The target is a DUF4406 domain-containing protein.

Target sequence: MILVAGPYRSGTGDDPAKLRANVDSMNDVAVRLFRQGHLPVTGEALALPLIERAGSGTVGDAVFDEIFHPISSRLLSRCDAVLRVGGPSAGADEMVRQARAEGKLVFTALDDVPGPA

Starting nanobody, numbered sequentially along the chain: EVQLVESGGGLVQPGRSLTLSCAASGFISWDNLFGWYRQAPGKQRELVAAIFFIANYYADSVKGRFTISRDNAKNSIYLQMNSLRPEDTALYYCARSKGSDYYSDDNYWGQGTQVTVSS

The two are predicted to dock like this:
Amino acid sequence: MILVAGPYRSGTGDDPAKLRANVDSMNDVAVRLFRQGHLPVTGEALALPLIERAGSGTVGDAVFDEIFHPISSRLLSRCDAVLRVGGPSAGADEMVRQARAEGKLVFTALDDVPGPA
Amino acid sequence: EVQLVESGGGLVQPGRSLTLSCAASGFISWDNLFGWYRQAPGKQRELVAAIFFIANYYADSVKGRFTISRDNAKNSIYLQMNSLRPEDTALYYCARSKGSDYYSDDNYWGQGTQVTVSS
């Protein structure tokens, strides 16, 4: 299972179209991983529906912060690897730091990801 | 295929409120980008408000007066319009974006609902 990690809020000013563009970019990479035979995941795909159901009123409020990063961290602990994509992101860089600390594989380019065994 | 139907428009006095609704015929999800747009006679269509998940955008001309919201259970997007002004008079459209471009011709558009603010 491979976590695709990249920017969500970084550089967007929380503009809906820019946030969606970041989600779409990570999902495009995830589709390519899937077609190669991997199980891709993104933190946003897991976190955002839960944040909505928990009653978050705006991006970055207390409910958002309670869920967004901690659930991505829990997800990563169940992954074999992280694929770091996109531009600057403290959250994505923290996922890479955690992956290395937990002895997981870290990739920075899709072409470096080996085929599944 | 997505069909969008706007409702709730009408003739109102300045300072009054209206709530616009946009009913989607297909299922909507948290990862859809929706917008409310308006077009006054002789003007270009302009983005009024947008929503992606819980992130909102508002045009400067409507900030503090208009609120966009989404109810996935009802397959509906809303625009609460308060403190209406004569310059808010326009045909209002709901749209679902296919990509991350607010003004793409490829967006799914409704037929529009007329809002007229007249003293």

All structures and binding outcomes here are computed predictions, not laboratory measurements.

## Trial 1: Positions 54 and 55

Problem: In the binder's CDR2, Ile54 rests against target Ser56, Thr58 and Val59, and Ala55 against target Pro16. What happens with p.Ile54Val and p.Ala55Gly?

Solution: Predicted binding is much weaker, with no reliable pose. Glycine may cost a contact and loosen the loop. The start remains the current lead, which only a stronger prediction replaces.

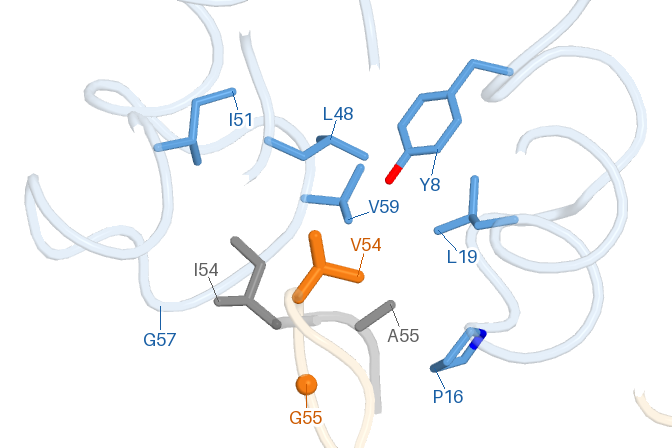
Changes p.Ile54Val and p.Ala55Gly, old side chains gray and new orange, with target Pro16, Ile51 and Val59 in blue. Each close-up shows one of several predicted models, with close polar atoms joined by dashes; the text counts only contacts that most of the models share.

## Trial 2: All three loops

Problem: Binder Phe52 covers target Pro16, Leu19, Arg20 and Val23, while Tyr102 hydrogen-bonds to target Asp15 and Ala17. Binder Asp31 grazes target Arg20, and Gly99 bonds to it through the backbone. How do p.Asp31Phe, p.Phe52Val, p.Gly99Asp and p.Tyr102Trp fare?

Solution: They give far weaker predicted binding and an uncertain placement. Disturbing two aromatic contacts is a plausible cause.

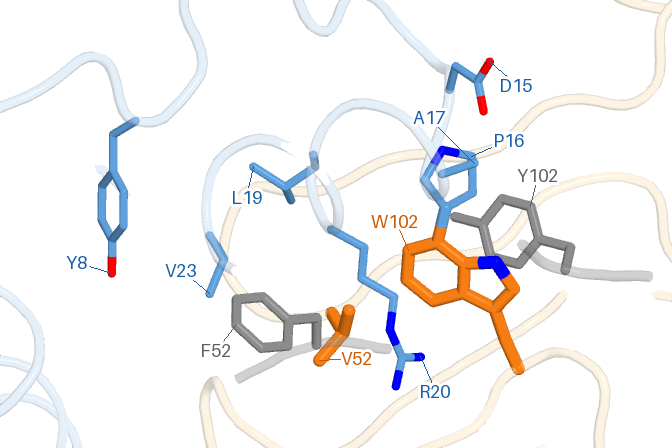
Changes p.Phe52Val and p.Tyr102Trp near target Asp15, Pro16 and Arg20.

## Trial 3: Position 54

Problem: Binder Ile54 meets the target loop at Ser56, Thr58 and Val59. What does p.Ile54Val do alone?

Solution: Predicted binding is stronger, making this the current lead. Valine keeps those contacts and adds target Ile51 and Glu52, although a few contacts disappear elsewhere. The shorter branch probably seats better, which implicates the glycine in trial 1.

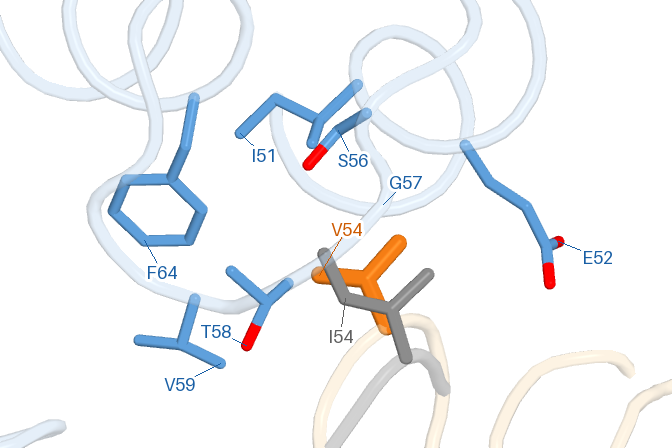
Change p.Ile54Val among target Ile51, Glu52, Ser56, Thr58 and Val59.

## Trial 4: Position 50

Problem: In the current lead, Ala50 of CDR2 touches target Pro16. What follows from p.Ala50Val?

Solution: Much weaker predicted binding follows, and no convincing complex forms. There may be no room for a branched side chain here.

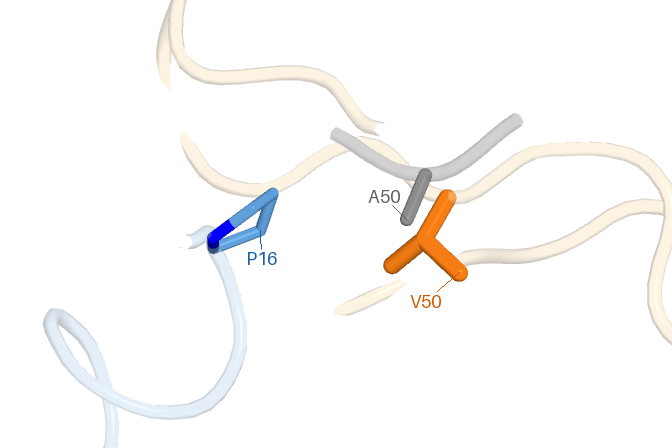
Change p.Ala50Val beside target Pro16.

## Trial 5: Position 100

Problem: Ser100 in CDR3 lies against target Ala21. Does p.Ser100Glu help or hurt?

Solution: Predicted binding is weaker. Glutamate finds no lasting partner, and packing shifts elsewhere. A long, charged side chain seems poorly matched to this small nonpolar contact.

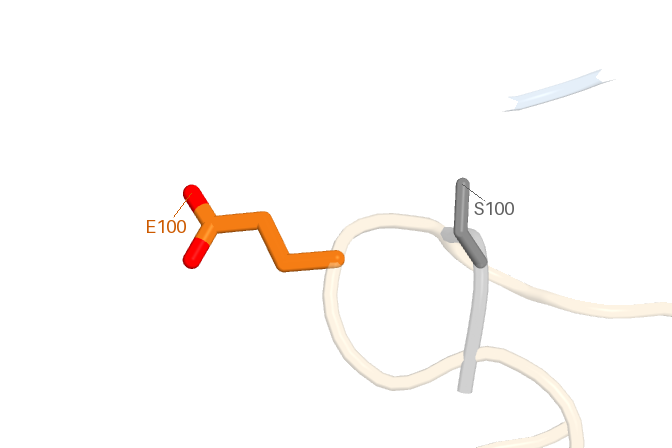
Change p.Ser100Glu, with the old binder laid onto the new pose and no target residue near enough to draw.

## Trial 6: Positions 30 and 98

Problem: Trp30 in CDR1 leans on target Pro49, and Lys98 in CDR3 brushes target Arg20. What do p.Trp30Ser and p.Lys98Pro bring?

Solution: Predicted binding is much stronger, and both join the current lead. Ser30 hydrogen-bonds to target Glu52, and the Pro98 backbone to target Arg20. A small hydroxyl may suit the acidic neighbour while proline steadies the loop, but their contributions cannot be separated.

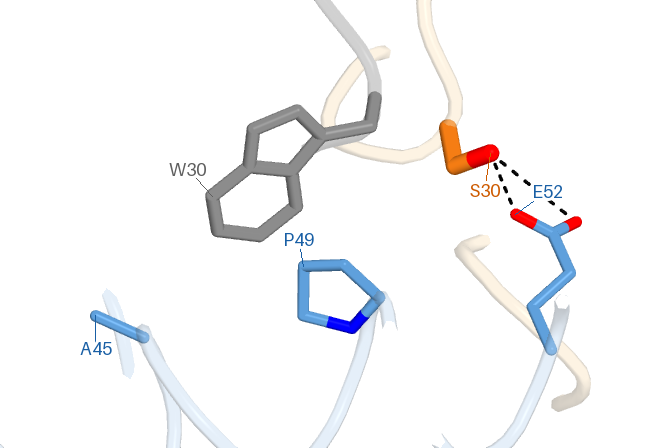
Change p.Trp30Ser near target Ala45, Pro49 and Glu52.

## Trial 7: Positions 31, 52, 53 and 99

Problem: Binder Phe52 covers the target helix from Pro16 to Val23, and Phe53 meets target Leu48 and Pro49. Binder Asp31 and Gly99 skim target Arg20. What about p.Asp31Ala, p.Phe52Trp, p.Phe53Met and p.Gly99Ser?

Solution: This set is predicted to bind much more weakly. Tryptophan adds target Tyr8 and Leu48, but methionine retains only Leu48, and binder Ala50 leaves target Pro16. The larger ring may displace its neighbours.

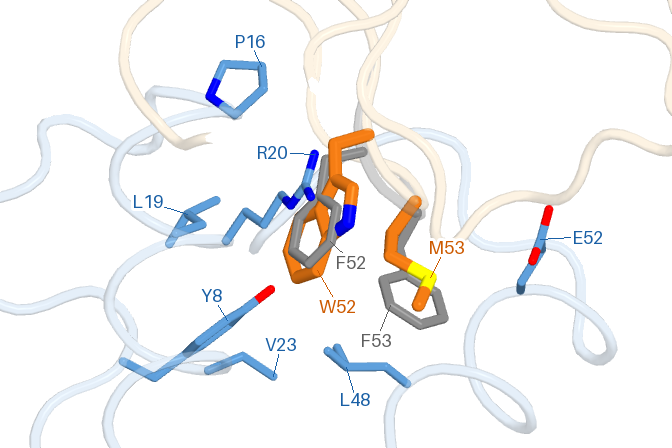
Changes p.Phe52Trp and p.Phe53Met with target Tyr8, Pro16, Arg20 and Leu48.

## Trial 8: Isoleucine at 54

Problem: Binder Val54 contacts target Ile51, Glu52, Ser56, Thr58 and Val59. How does p.Val54Ile behave in this background?

Solution: It weakens predicted binding. Isoleucine trades target Ile51 for Phe64. As in trial 3, the site appears sized for valine.

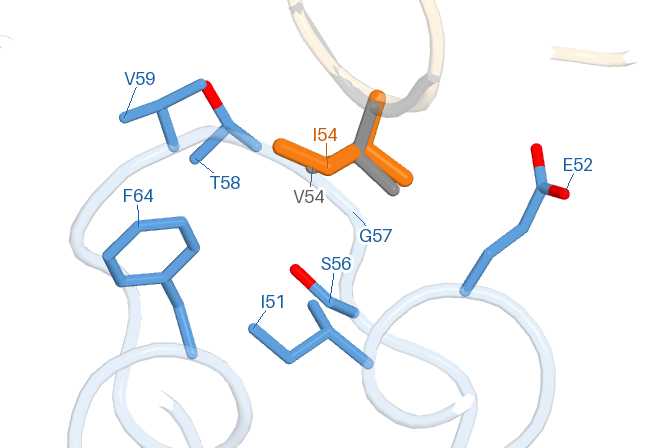
Change p.Val54Ile among target Ile51, Glu52, Val59 and Phe64.

## Trial 9: Pairs in CDR2 and CDR3

Problem: Binder Asn56 lightly touches target Asp14, Pro16 and Gly57, and Tyr57 rests on target Pro16. Binder Ser97 and Pro98 make backbone hydrogen bonds to target Arg20. What comes of p.Asn56Lys, p.Tyr57Lys, p.Ser97Leu and p.Pro98Val?

Solution: Stronger predicted binding carries all four into the current lead. Lys57 keeps the proline contact and forms a salt bridge with target Asp15. Both backbone bonds persist, Lys56 stays peripheral, and Ser100 leaves target Ala21. The new charge pair may explain the gain, though it is not tested alone.

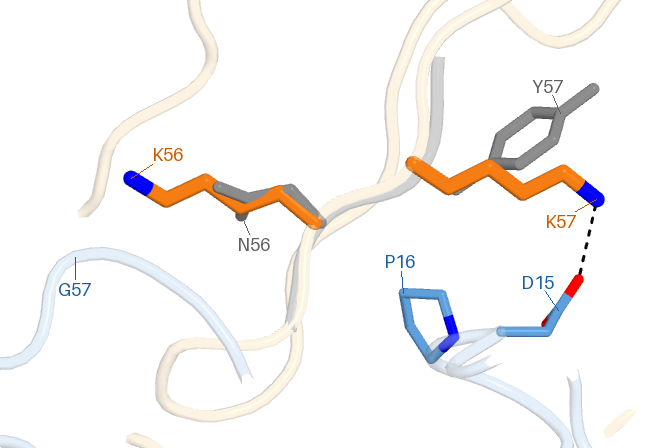
Changes p.Tyr57Lys and p.Asn56Lys near target Asp15, Pro16 and Gly57.

## Trial 10: Positions 30, 33, 52 and 100

Problem: Binder Ser30 bonds to target Glu52. Leu33 in CDR1 contacts target Pro16, Ala17 and Arg20, on the helix that binder Phe52 and Ser100 also touch. How do p.Ser30Arg, p.Leu33Asp, p.Phe52Asp and p.Ser100Val perform?

Solution: Predicted binding is far weaker, without a dependable pose. Burying carboxylates where nonpolar side chains sat is probably costly.

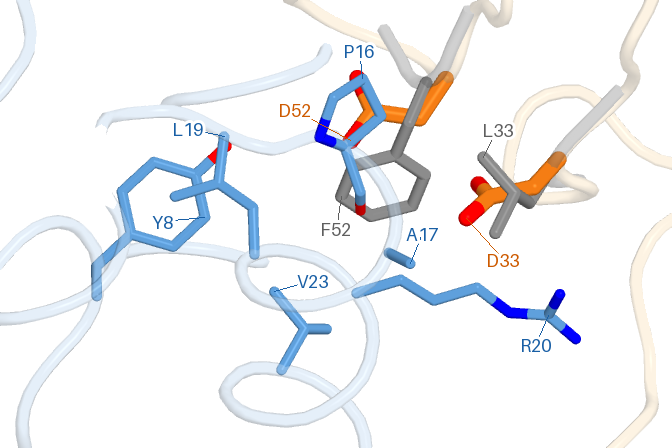
Changes p.Phe52Asp and p.Leu33Asp, laid onto the earlier design's pose, by target Pro16, Ala17 and Arg20.

## Trial 11: Positions 53 and 56

Problem: Binder Phe53 sits on target Leu48 and Pro49, while Lys56 hardly reaches target Pro16 and Gly57. What do p.Phe53Gly and p.Lys56Thr do?

Solution: They greatly weaken predicted binding. Gly53 holds no stable contact, and Thr56 remains marginal. Losing the ring's hydrophobic packing is the likelier cause.

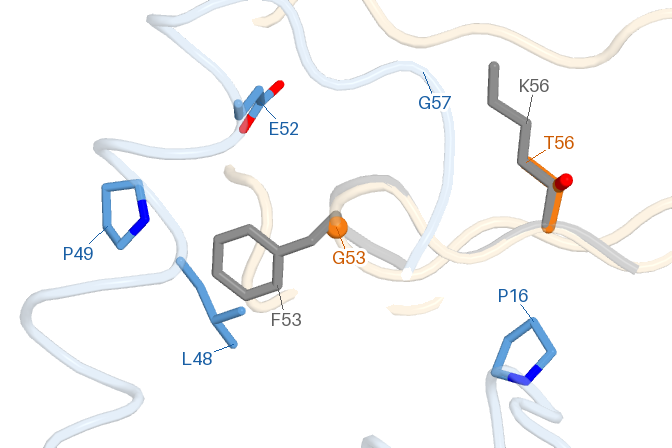
Changes p.Phe53Gly and p.Lys56Thr with target Pro16, Leu48 and Pro49.

## Trial 12: Position 52 and CDR3

Problem: Binder Phe52 and the Leu97 backbone engage target Arg20, Ser100 touches target Ala17, and Tyr102 holds target Asp15 and Ala17. What results from p.Phe52Glu, p.Leu97Asn, p.Ser100Gly and p.Tyr102Arg?

Solution: Predicted binding is much weaker. Glu52 forms a salt bridge with target Arg20, and Arg102 with target Asp28, but binder positions 97 and 100 disengage and Val98 loses its backbone bond. The charge pairs apparently cannot replace what is lost.

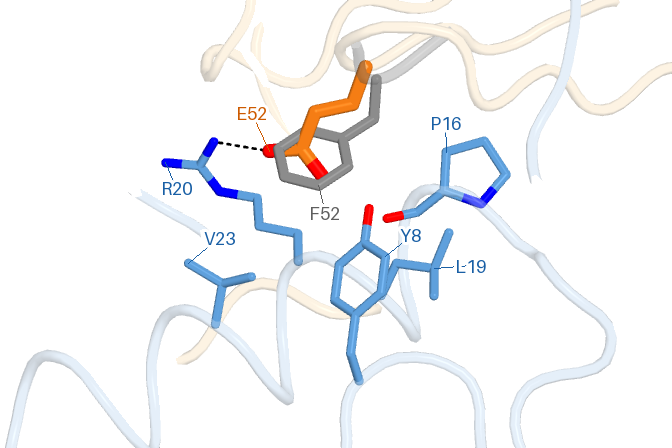
Change p.Phe52Glu facing target Pro16, Leu19, Arg20 and Val23.

## Trial 13: Positions 53 and 54

Problem: Binder Phe53 meets target Leu48 and Pro49, and Val54 lies between target Ile51 and the Ser56 to Val59 loop. What is the effect of p.Phe53Gly and p.Val54Gly?

Solution: The prediction is far weaker binding. Gly53 loses steady contact, Gly54 only grazes the loop, and framework Arg70 loses its salt bridge to target Glu52. Paired glycines probably sacrifice both packing and rigidity.

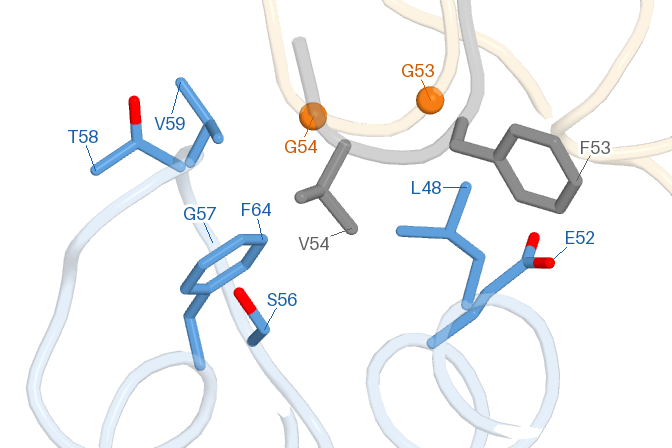
Changes p.Val54Gly and p.Phe53Gly near target Leu48, Glu52 and Val59.

## Trial 14: Across CDR2

Problem: Binder Phe52, Ala55 and Lys57 share target Pro16, Lys57 pairs with target Asp15, and Phe53 touches target Leu48 and Pro49. Where do p.Phe52Val, p.Phe53Ser, p.Ala55Leu and p.Lys57Ala take the design?

Solution: Predicted binding becomes much weaker, and the pose is unresolved. Lost rings, lost charge or crowding at position 55 could each contribute.

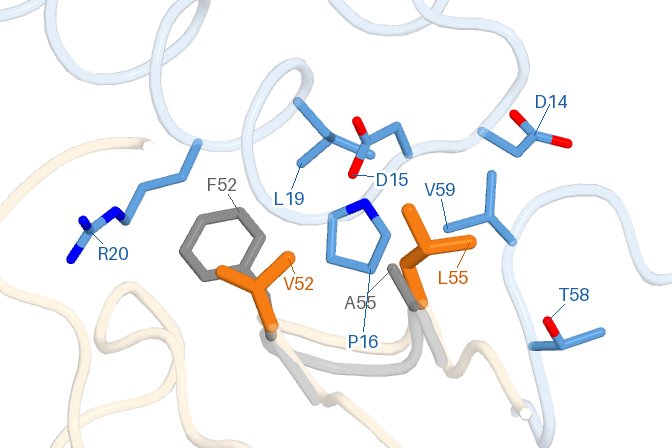
Changes p.Ala55Leu and p.Phe52Val around target Pro16, Leu19 and Val59.

## Trial 15: Position 102

Problem: Binder Tyr102 lies against target Asp15 and Ala17, hydrogen-bonding to the former and to the latter's backbone. How does p.Tyr102Arg compare?

Solution: Its predicted binding is weaker. Despite the nearby acid, arginine settles on no target residue. Tyrosine's rigid ring probably positions its hydroxyl in a way that a flexible cation cannot mimic.

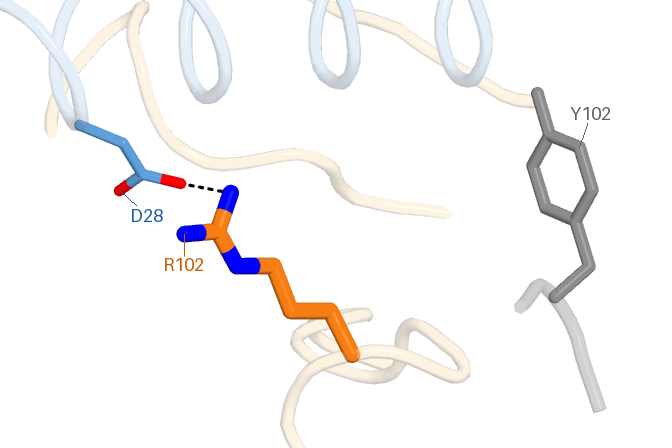
Change p.Tyr102Arg with target Asp28, the old binder laid onto the new pose.

## Trial 16: Positions 52 and 54

Problem: Binder Phe52 spans target Pro16, Leu19, Arg20 and Val23, while Val54 meets target Ile51, Glu52 and the following loop. What happens with p.Phe52Asp and p.Val54His?

Solution: Much weaker binding is predicted. Aspartate forms a salt bridge with target Arg20 but gives up Leu19 and Val23. Histidine touches target Ile51, Val59 and Phe64. Both replacements may be too polar for their sites.

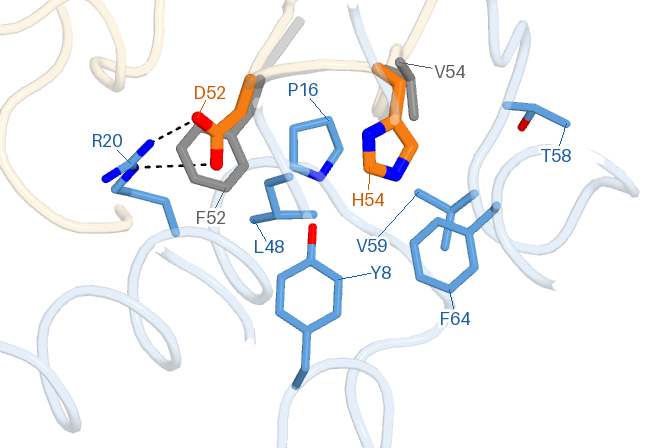
Changes p.Val54His and p.Phe52Asp with target Pro16, Arg20, Val59 and Phe64.

## Trial 17: Positions 52 and 97

Problem: Binder Phe52 covers the helix around target Arg20, to which the Leu97 backbone bonds. What about p.Phe52Lys and p.Leu97Phe?

Solution: Predicted binding weakens sharply. Phe97 preserves the backbone bond, but Lys52 touches only target Arg20. Reduced hydrophobic coverage is the likely reason.

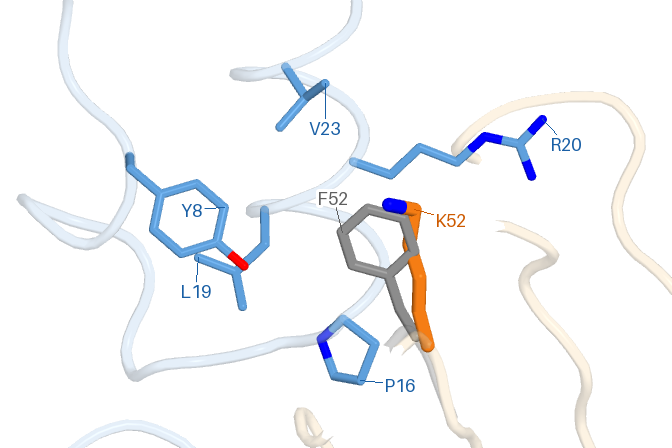
Change p.Phe52Lys beside target Pro16, Leu19, Arg20 and Val23.

## Trial 18: Position 33 and CDR2

Problem: Binder Leu33 contacts target Pro16, Ala17 and Arg20, and Lys57 pairs with target Asp15. Binder Phe53 and Val54 meet the target helix bearing Leu48 and Ile51. How do p.Leu33Gly, p.Phe53Met, p.Val54Tyr and p.Lys57Glu fare?

Solution: Predicted binding is far weaker, and no trustworthy arrangement emerges. A cavity at 33, crowding at 54 and charge repulsion at 57 are all plausible.

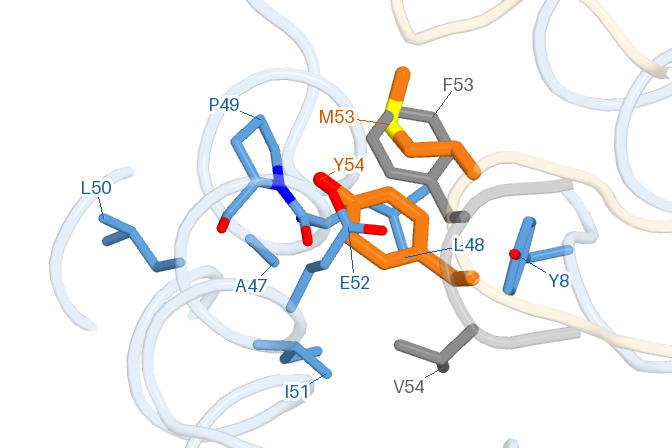
Changes p.Val54Tyr and p.Phe53Met, laid onto the earlier design's pose, near target Leu48, Pro49 and Ile51.

## Trial 19: Positions 33 and 55

Problem: Binder Leu33 and Ala55 both touch target Pro16, with the leucine also reaching Ala17 and Arg20. What do p.Leu33Gln and p.Ala55Gln yield?

Solution: They yield much weaker predicted binding. Gln33 hydrogen-bonds to target Arg20 but leaves Pro16 and Ala17. Gln55 bonds to target Thr58 and the Asp14 and Val59 backbones, while binder Ser30 loses target Glu52. The new bonds may not repay the cost of burying polar groups.

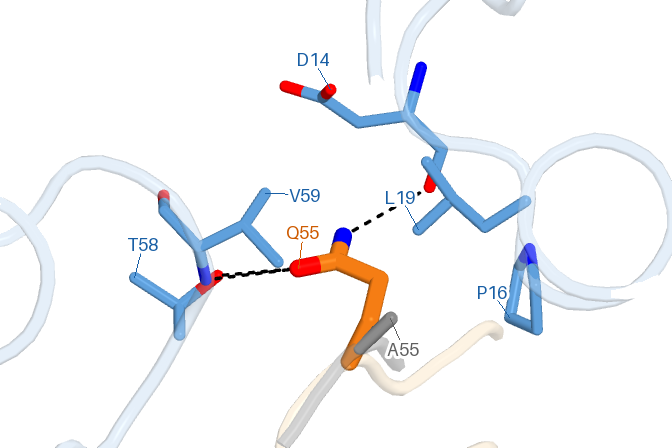
Change p.Ala55Gln among target Asp14, Pro16, Thr58 and Val59.

## What the predictions favor

The best design is that of trial 9, with much stronger predicted binding than the start. It carries p.Trp30Ser, p.Ile54Val, p.Asn56Lys, p.Tyr57Lys, p.Ser97Leu and p.Lys98Val.

Final sequence: EVQLVESGGGLVQPGRSLTLSCAASGFISSDNLFGWYRQAPGKQRELVAAIFFVAKKYADSVKGRFTISRDNAKNSIYLQMNSLRPEDTALYYCARLVGSDYYSDDNYWGQGTQVTVSS

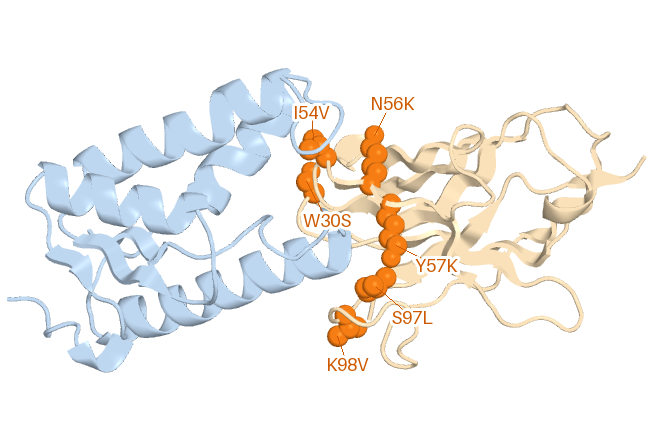
The final complex, target pale blue and binder pale orange, with side chains that differ from the start as orange spheres.

The predictions favor a closely fitted hydrophobic centre: binder Leu33 and Phe52 on the target helix from Pro16 to Val23, Phe53 on target Leu48 and Pro49, and valine rather than isoleucine at 54. Alanine suits binder positions 50 and 55.

Around this centre, they favor polar partners for the target's acids: binder Ser30 and Arg70 for Glu52, and binder Lys57 and Tyr102 for Asp15. The CDR3 backbone at 97 and 98 holds target Arg20, with a small serine nearby at 100. Only positions 50, 54, 100 and 102 are tested singly, so the other preferences are less certain.

The predictions argue against glycine or charge in the centre, extra bulk at its small positions, and giving up nonpolar packing to gain a salt bridge or hydrogen bond.